# Mutating an antibody against an Acinetobacter YodC family protein

The target is a YodC family protein from Acinetobacter: MSDFEEGDVVYLKSGGPKMTITEIRDARNSCCEWFDQHDELKRGSFKNSTLTKINPRMSNGPNSGSSLNSGGMPTFNL

The starting antibody Fv, with its heavy chain (HC) and light chain (LC) each numbered sequentially: VH: QVQLVQSGAEVKKPGASVKVSCKASGYTFTDYNIHWVRQAPGQGLEWMGYIYPLRGEAKYNEKFKGKATMTSDTSASTAYMELSSLRSDDTAVYYCARYSFSEDEEEYWGQGTTVTVSS VL: DIVMTQSPSTLSASVGDRVTITCKASQSITNFLAWYQQKPGKAPKLLISDATNLASGVPSRFSGSGSGTEFTLTISSLQPDDFATYFCQQHFGRPYTFGQGTKLEIK

This is the structural model for those sequences.
């Protein structure tokens, strides 16, 4: 079941630019718009199962790999 | 097997309203939007809008705002389109469809409902 | 609204002919284009999705090409069953507009 709505900011789970959902086509499919690296507007259709509201690069930020080997709790930028 | 079965033909006078039904079977009704398309006699096809049953949300072609109201009854797996303040140029065949937007999904259309508006 | 313009409006051809129908969009729609066949008294039938993808059960003599603003439906060898009206429809943005149609008449 999809919890996505028109206007949501999403990413492909594999990465890539942030996108805006412009249409919920059905429970499994959405259309998104985004700007490519040349600031050109792009539009595409995506399976909802490939989308996430959480920026995958945030989950891989500088602190996500911090080690407890340094003698303490890792510090995260929240 | 997926089917969309529409209500029967209607003859109405100007000023009346009509409510066309589209009963879906063979799939989970809330998983897909139901689109409405009209065709006036001897004319092309016009996309009117859709209902998204999961959220009860309709999106309309601006041309038909105020004319058409699209709703659904999830317990009956049925989409409805009501046309208000009928005029003779509302005479058309009205189709419902479960559109396919990808190659891995089938598309299904209702048989059409003829609405005739005459005095 | 995105305007879809088909050409020709009417086409007469013989069995065995190669037939081409063109659809132009008033702005880029990428590949969000479908082709439909409609016979008198029947609902439209999907032939091609996403500009090029043949729908299930559609004969391989039908093909679609194009992207952006110009799209083509081709019937490689016309059969008697292909007498119909053909429509393109864009699914790029609401309202999902159709072309005005091309009536294919078999000589």

All structures and binding effects here are computed estimates, and none has been tested by experiment.

## The heavy- and light-chain loops

The first mutant, HC p.Asn33Glu/p.Arg55Tyr, is predicted to be highly damaging. In the starting design, HC Asn33 in CDR-H1 hydrogen-bonds to the backbone of target Ile24 and Arg25, while HC Arg55 in CDR-H2 forms a salt bridge with target Glu5. The mutant cannot be placed reliably, but chemistry suggests two problems: glutamate lacks asparagine's hydrogen-bond donor, and tyrosine lacks arginine's charge.

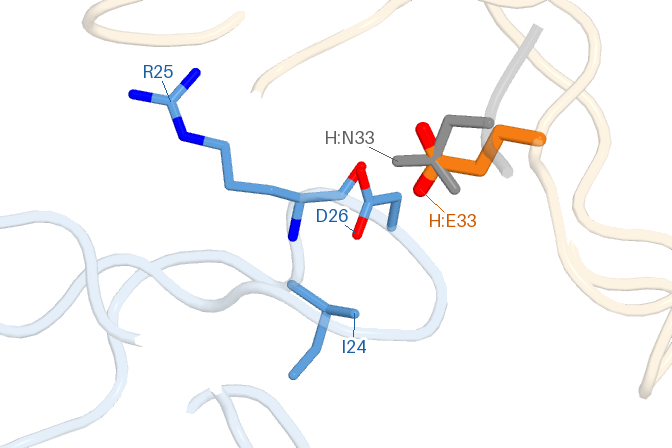
HC p.Asn33Glu, with the old side chain in gray, the new one in orange, and target Ile24, Arg25 and Asp26 in blue. Each close-up shows one of several predicted models, with close polar atoms joined by dashes; the text counts only contacts that most of the models share.

HC p.Tyr52Phe/LC p.Phe32Tyr is predicted to be neutral. Without its hydroxyl, the HC 52 ring still rests against target Ile24 and also reaches Asp26 and Ala27. In CDR-L1, the new tyrosine stays against target Arg43 and trades packing with Gly44 for a hydrogen bond to the Ser45 backbone. These contacts bring no net gain, so the starting design remains the running best.

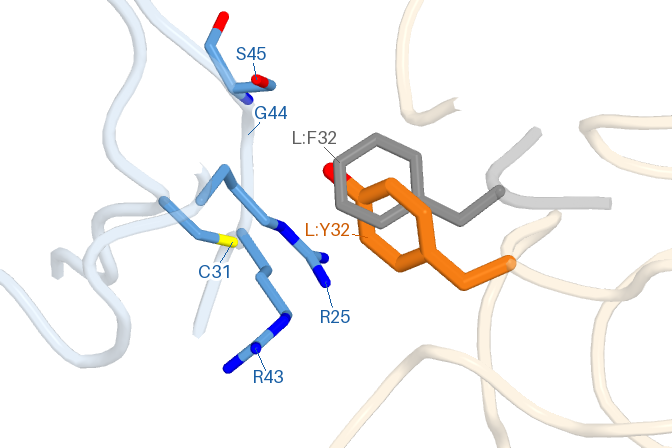
LC p.Phe32Tyr beside target Arg43, Gly44 and Ser45.

HC p.Glu105Trp/LC p.Tyr96Lys is predicted to impair binding. The mutations remove the groups behind two polar contacts: a salt bridge from CDR-H3 to target Arg28, and a hydrogen bond from CDR-L3 to target Glu23. Lysine could in principle pair with that glutamate, but the modeled complex is too uncertain to tell.

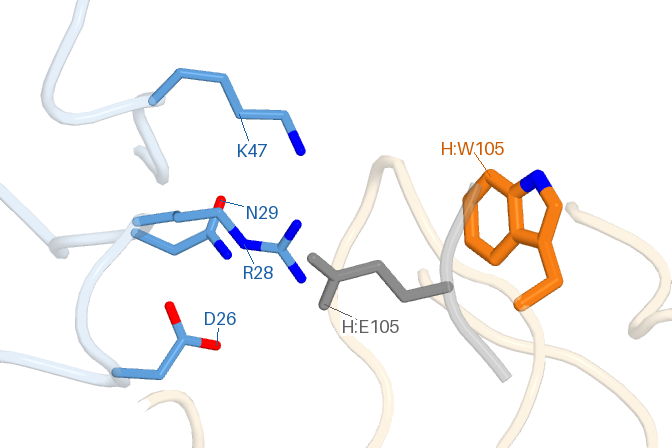
HC p.Glu105Trp, laid onto the earlier design's pose, near target Asp26, Arg28, Asn29 and Lys47.

The prediction for HC p.Leu54Ala/LC p.His91Asp is neutral. HC Leu54 only grazes target Ser2, so alanine has little to lose. In CDR-L3, LC Asp91 keeps the backbone hydrogen bond to target Arg25 and adds a salt bridge to it. Despite the matching charges, the pair offers no advantage and is set aside.

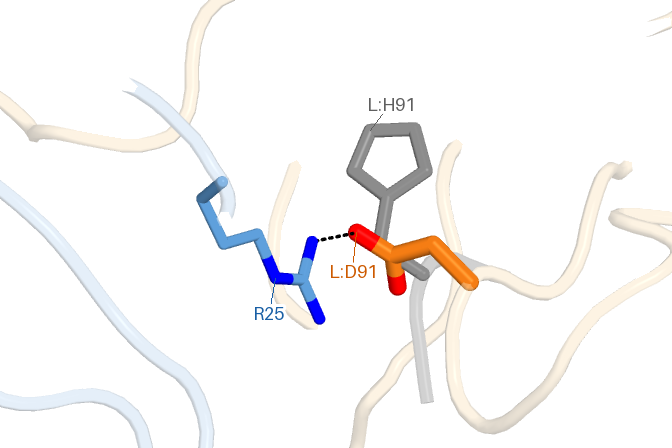
LC p.His91Asp next to target Arg25.

LC p.Phe92Gly/p.Arg94Lys is predicted to be tolerated, without displacing the running best. Glycine gives up the ring's packing against target Arg43 but keeps the hydrogen bond, which needs only the binder's backbone. Lysine preserves the salt bridge with target Glu23, though not the one with Glu6. Nearby, HC Asn33 and HC Tyr50 lose hydrogen bonding while the heavy chain picks up some new packing, which may compensate.

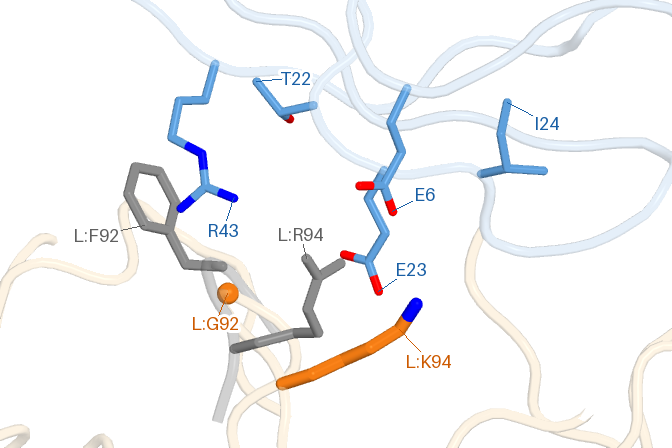
LC p.Phe92Gly/p.Arg94Lys with target Glu6, Glu23 and Arg43.

## CDR-H3, CDR-L3 and their neighbors

HC p.Ser102Asp/LC p.His91Asn is predicted to improve binding. HC Ser102 scarcely reaches target Lys47, whereas aspartate forms a salt bridge with it and a hydrogen bond to target Asn29, despite lying near the target's negative Asp26. LC Asn91 adds a side-chain hydrogen bond to target Arg25 alongside the backbone one. Either mutation could be responsible, and both enter the running best.

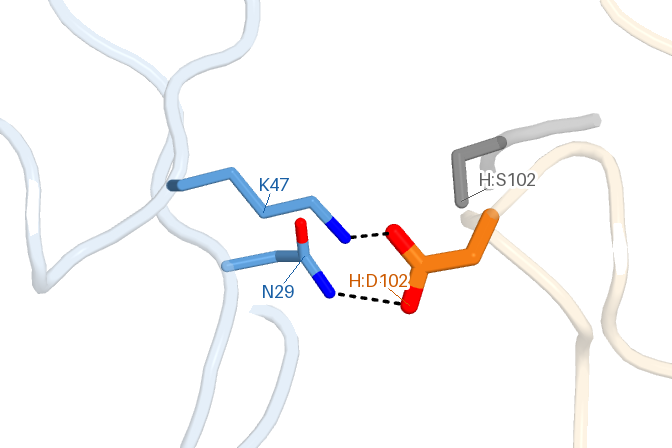
HC p.Ser102Asp near target Asn29 and Lys47.

Next comes HC p.Tyr50Leu/p.Asp102Ser, which is predicted to be deleterious. HC Tyr50 in CDR-H2 both packs against target Glu23 and hydrogen-bonds to it, while leucine has no hydroxyl and makes only glancing contact. Returning HC 102 to serine removes the links to target Asn29 and Lys47. Both losses plausibly matter, and their shares cannot be separated.

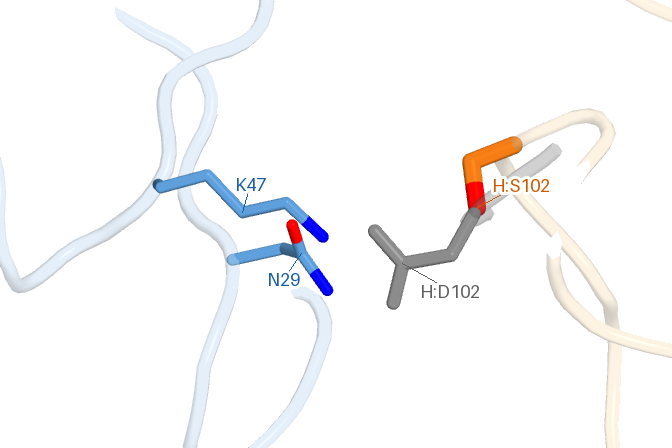
HC p.Asp102Ser near target Asn29 and Lys47.

Binding is also predicted to be impaired by LC p.Asn91Tyr/p.Arg94Asn. In the running best, LC Asn91 hydrogen-bonds to target Arg25, and LC Arg94 bridges target Glu6 and Glu23. No dependable structure emerges for the mutant. Since lysine was tolerated at LC 94, losing the positive charge is a reasonable suspect, though tyrosine's bulk at LC 91 could also contribute.

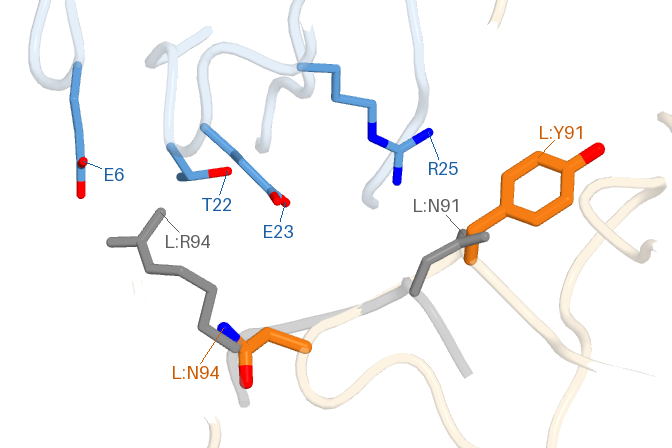
LC p.Asn91Tyr/p.Arg94Asn with target Glu6, Glu23 and Arg25.

## CDR-H1 and the target's Glu23 to Arg28 stretch

HC p.Asn33Leu/LC p.Tyr96Glu is predicted to be strongly deleterious. Leucine is close to asparagine in size, but its side chain cannot hydrogen-bond to the backbone of target Ile24 and Arg25. At LC 96, a hydrogen-bond partner of target Glu23 becomes an acid that could repel it. Both explanations rest on the old contacts, because the mutant's placement is uncertain.

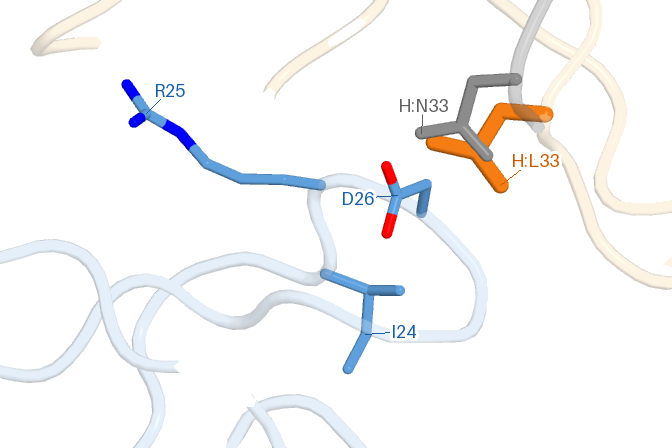
HC p.Asn33Leu beside target Ile24, Arg25 and Asp26.

HC p.Tyr32Phe/p.Tyr52Gln is predicted to be beneficial and becomes the running best. HC Tyr32 was only brushing target Asp26 and Arg28, and phenylalanine now settles against Asp26. Glutamine at HC 52 gives up most of the packing with target Ile24. Elsewhere, HC Asp102 no longer sits close to the like charge of target Asp26, but hydrogen bonds to target Asn29 and Arg25 are lost. These mixed changes do not clearly explain the gain.

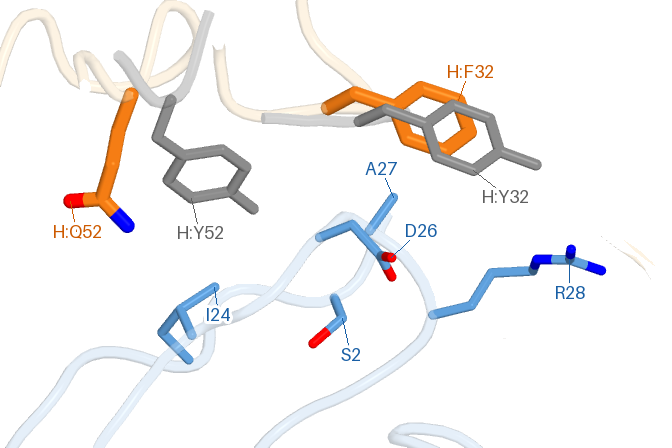
HC p.Tyr32Phe/p.Tyr52Gln with target Ile24, Asp26, Ala27 and Arg28.

## Around CDR-H2 and CDR-H3

HC p.Arg55Tyr/p.Phe101Thr is predicted to impair binding severely. HC Arg55 pairs with target Glu5 and hydrogen-bonds to the backbone of target Phe4, while tyrosine merely skims that area. HC Phe101 lies against target Arg25 and Asn29; threonine keeps Arg25 and hydrogen-bonds to target Asp26, but offers less surface. A salt bridge that HC Asp102 now makes with target Arg28 also disappears. The new hydrogen bond apparently cannot cover these losses.

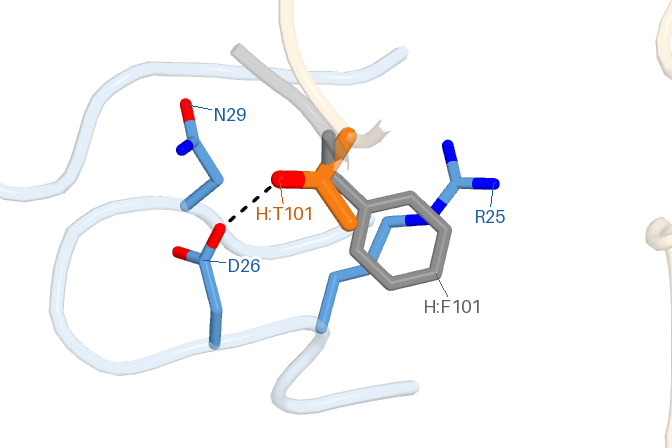
HC p.Phe101Thr among target Arg25, Asp26 and Asn29.

A highly damaging effect is predicted for HC p.Asn33Glu/p.Glu105Tyr. Glutamate at HC 33 loses the hydrogen bonds to the target backbone and puts a negative charge beside target Asp26. Nearby, HC Asp31 loses its backbone pairing with target Ala27. HC Tyr105 still leans on target Arg28 but cannot form glutamate's salt bridge. Repeated setbacks on replacing HC Asn33 suggest that it anchors this stretch, although it never changes alone.

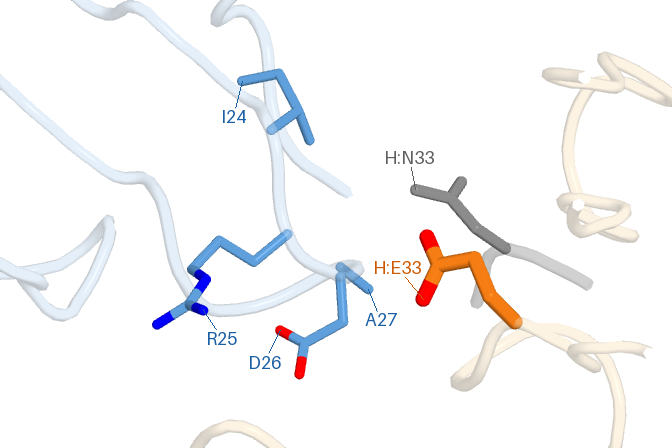
HC p.Asn33Glu alongside target Ile24, Arg25, Asp26 and Ala27.

HC p.Arg55Asn/p.Phe101Gln is predicted to be strongly deleterious too. Short, uncharged asparagine at HC 55 makes no lasting contact, giving up target Phe4 and Glu5. Glutamine at HC 101 still meets target Arg25 and Asn29 and adds Asp26, yet HC Asp102 again loses its bridge to target Arg28. The missing arginine is the more visible loss, but a flexible amide may also be a poor substitute for a flat ring.

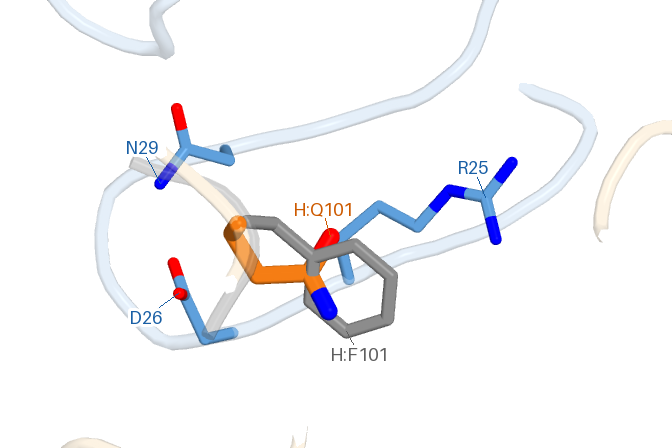
HC p.Phe101Gln among target Arg25, Asp26 and Asn29.

With HC p.Phe101Asp/LC p.Phe92Trp, binding is predicted to be greatly impaired. Tryptophan reproduces phenylalanine's contacts with target Arg43. Aspartate at HC 101 gains a salt bridge to target Arg28 and a hydrogen bond to Asn29, but abandons the packing against Arg25 and brings another acid near Asp26. HC Arg55 is intact this time, which strengthens the inference that the HC 101 ring matters in itself.

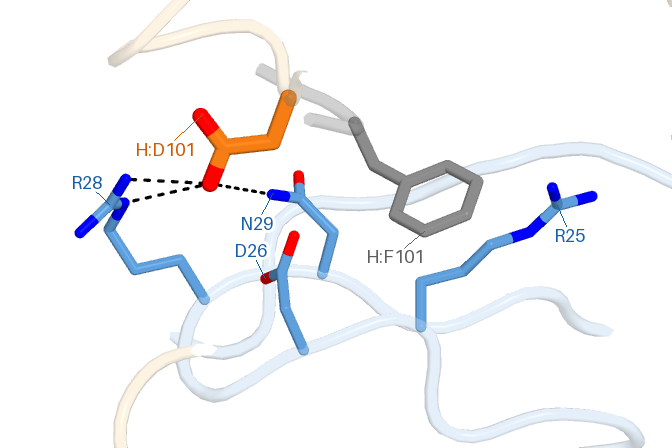
HC p.Phe101Asp with target Arg25, Asp26, Arg28 and Asn29.

HC p.Lys59His/p.Ser100Lys is predicted to be advantageous, and both mutations are carried forward. Histidine at HC 59 gives up a salt bridge with target Glu6, and neither serine nor lysine at HC 100 contacts the target consistently. The gains appear further along CDR-H3, where HC Asp102 engages target Asn29 and HC Glu103 pairs with target Lys47. The benefit may therefore be indirect, through the way this loop sits.

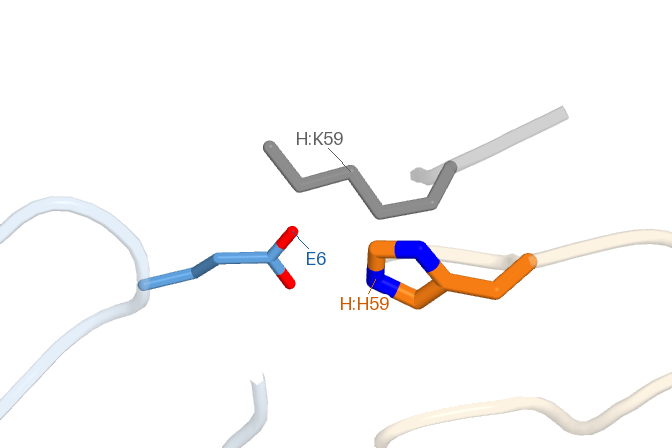
HC p.Lys59His next to target Glu6.

HC p.Asp102Arg/p.Glu105His is predicted to be severely damaging. Both original acids form salt bridges with target Arg28 and hydrogen bonds with Asn29. Arginine keeps the Asn29 contact but loses the bridge and places a positive charge near target Lys47, while histidine hardly reaches the target. This basic patch seems to call for acidic partners, and the mutant is dropped.

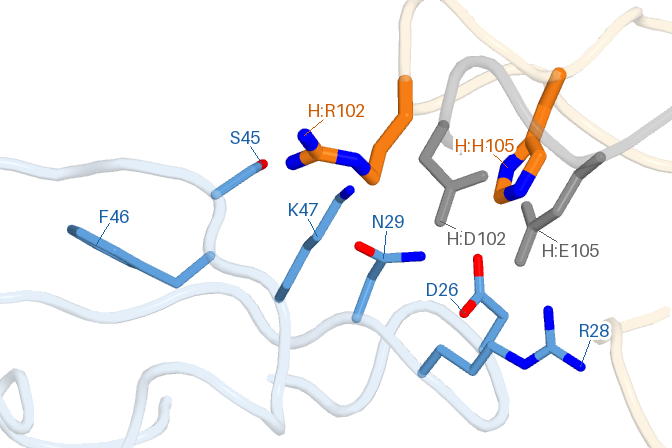
HC p.Asp102Arg/p.Glu105His with target Asp26, Arg28, Asn29 and Lys47.

## The whole interface

The best design overall carries HC p.Tyr32Phe/p.Tyr52Gln/p.Lys59His/p.Ser100Lys/p.Ser102Asp and LC p.His91Asn. It is predicted to improve greatly on the starting design, and its interface is modeled with confidence.

Its sequence: VH: QVQLVQSGAEVKKPGASVKVSCKASGYTFTDFNIHWVRQAPGQGLEWMGYIQPLRGEAHYNEKFKGKATMTSDTSASTAYMELSSLRSDDTAVYYCARYKFDEDEEEYWGQGTTVTVSS VL: DIVMTQSPSTLSASVGDRVTITCKASQSITNFLAWYQQKPGKAPKLLISDATNLASGVPSRFSGSGSGTEFTLTISSLQPDDFATYFCQQNFGRPYTFGQGTKLEIK

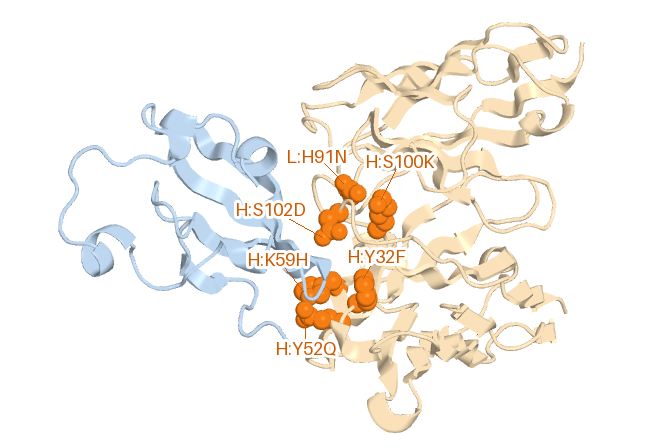
The final complex, with the target in pale blue, the binder in pale orange, and side chains that differ from the start as orange spheres.

Because the mutations come in pairs, the preferences of single positions are inferences. At the center, the predictions favor a small hydrogen-bonding amide, HC Asn33, against the backbone of target Ile24 and Arg25, and an aromatic ring, HC Phe101, against target Arg25 and Asn29.

On either side, they favor complementary charge. The target's Glu5, Glu6 and Glu23 suit positive side chains at HC 55 and LC 94, supported by tyrosine hydroxyls at HC 50 and LC 96. The target's Arg28, Asn29 and Lys47 suit the acidic run from HC Asp102 to HC Glu105. There is more latitude at HC 52, HC 54, HC 59 and LC 32, and at LC 91 and LC 92, where backbone hydrogen bonds survive several substitutions.

The predictions argue against stripping the charge from HC 55, HC 105 or LC 94, placing acids at HC 33 or HC 101 beside target Asp26 or at LC 96 beside target Glu23, and putting a positive side chain at HC 102 near target Lys47.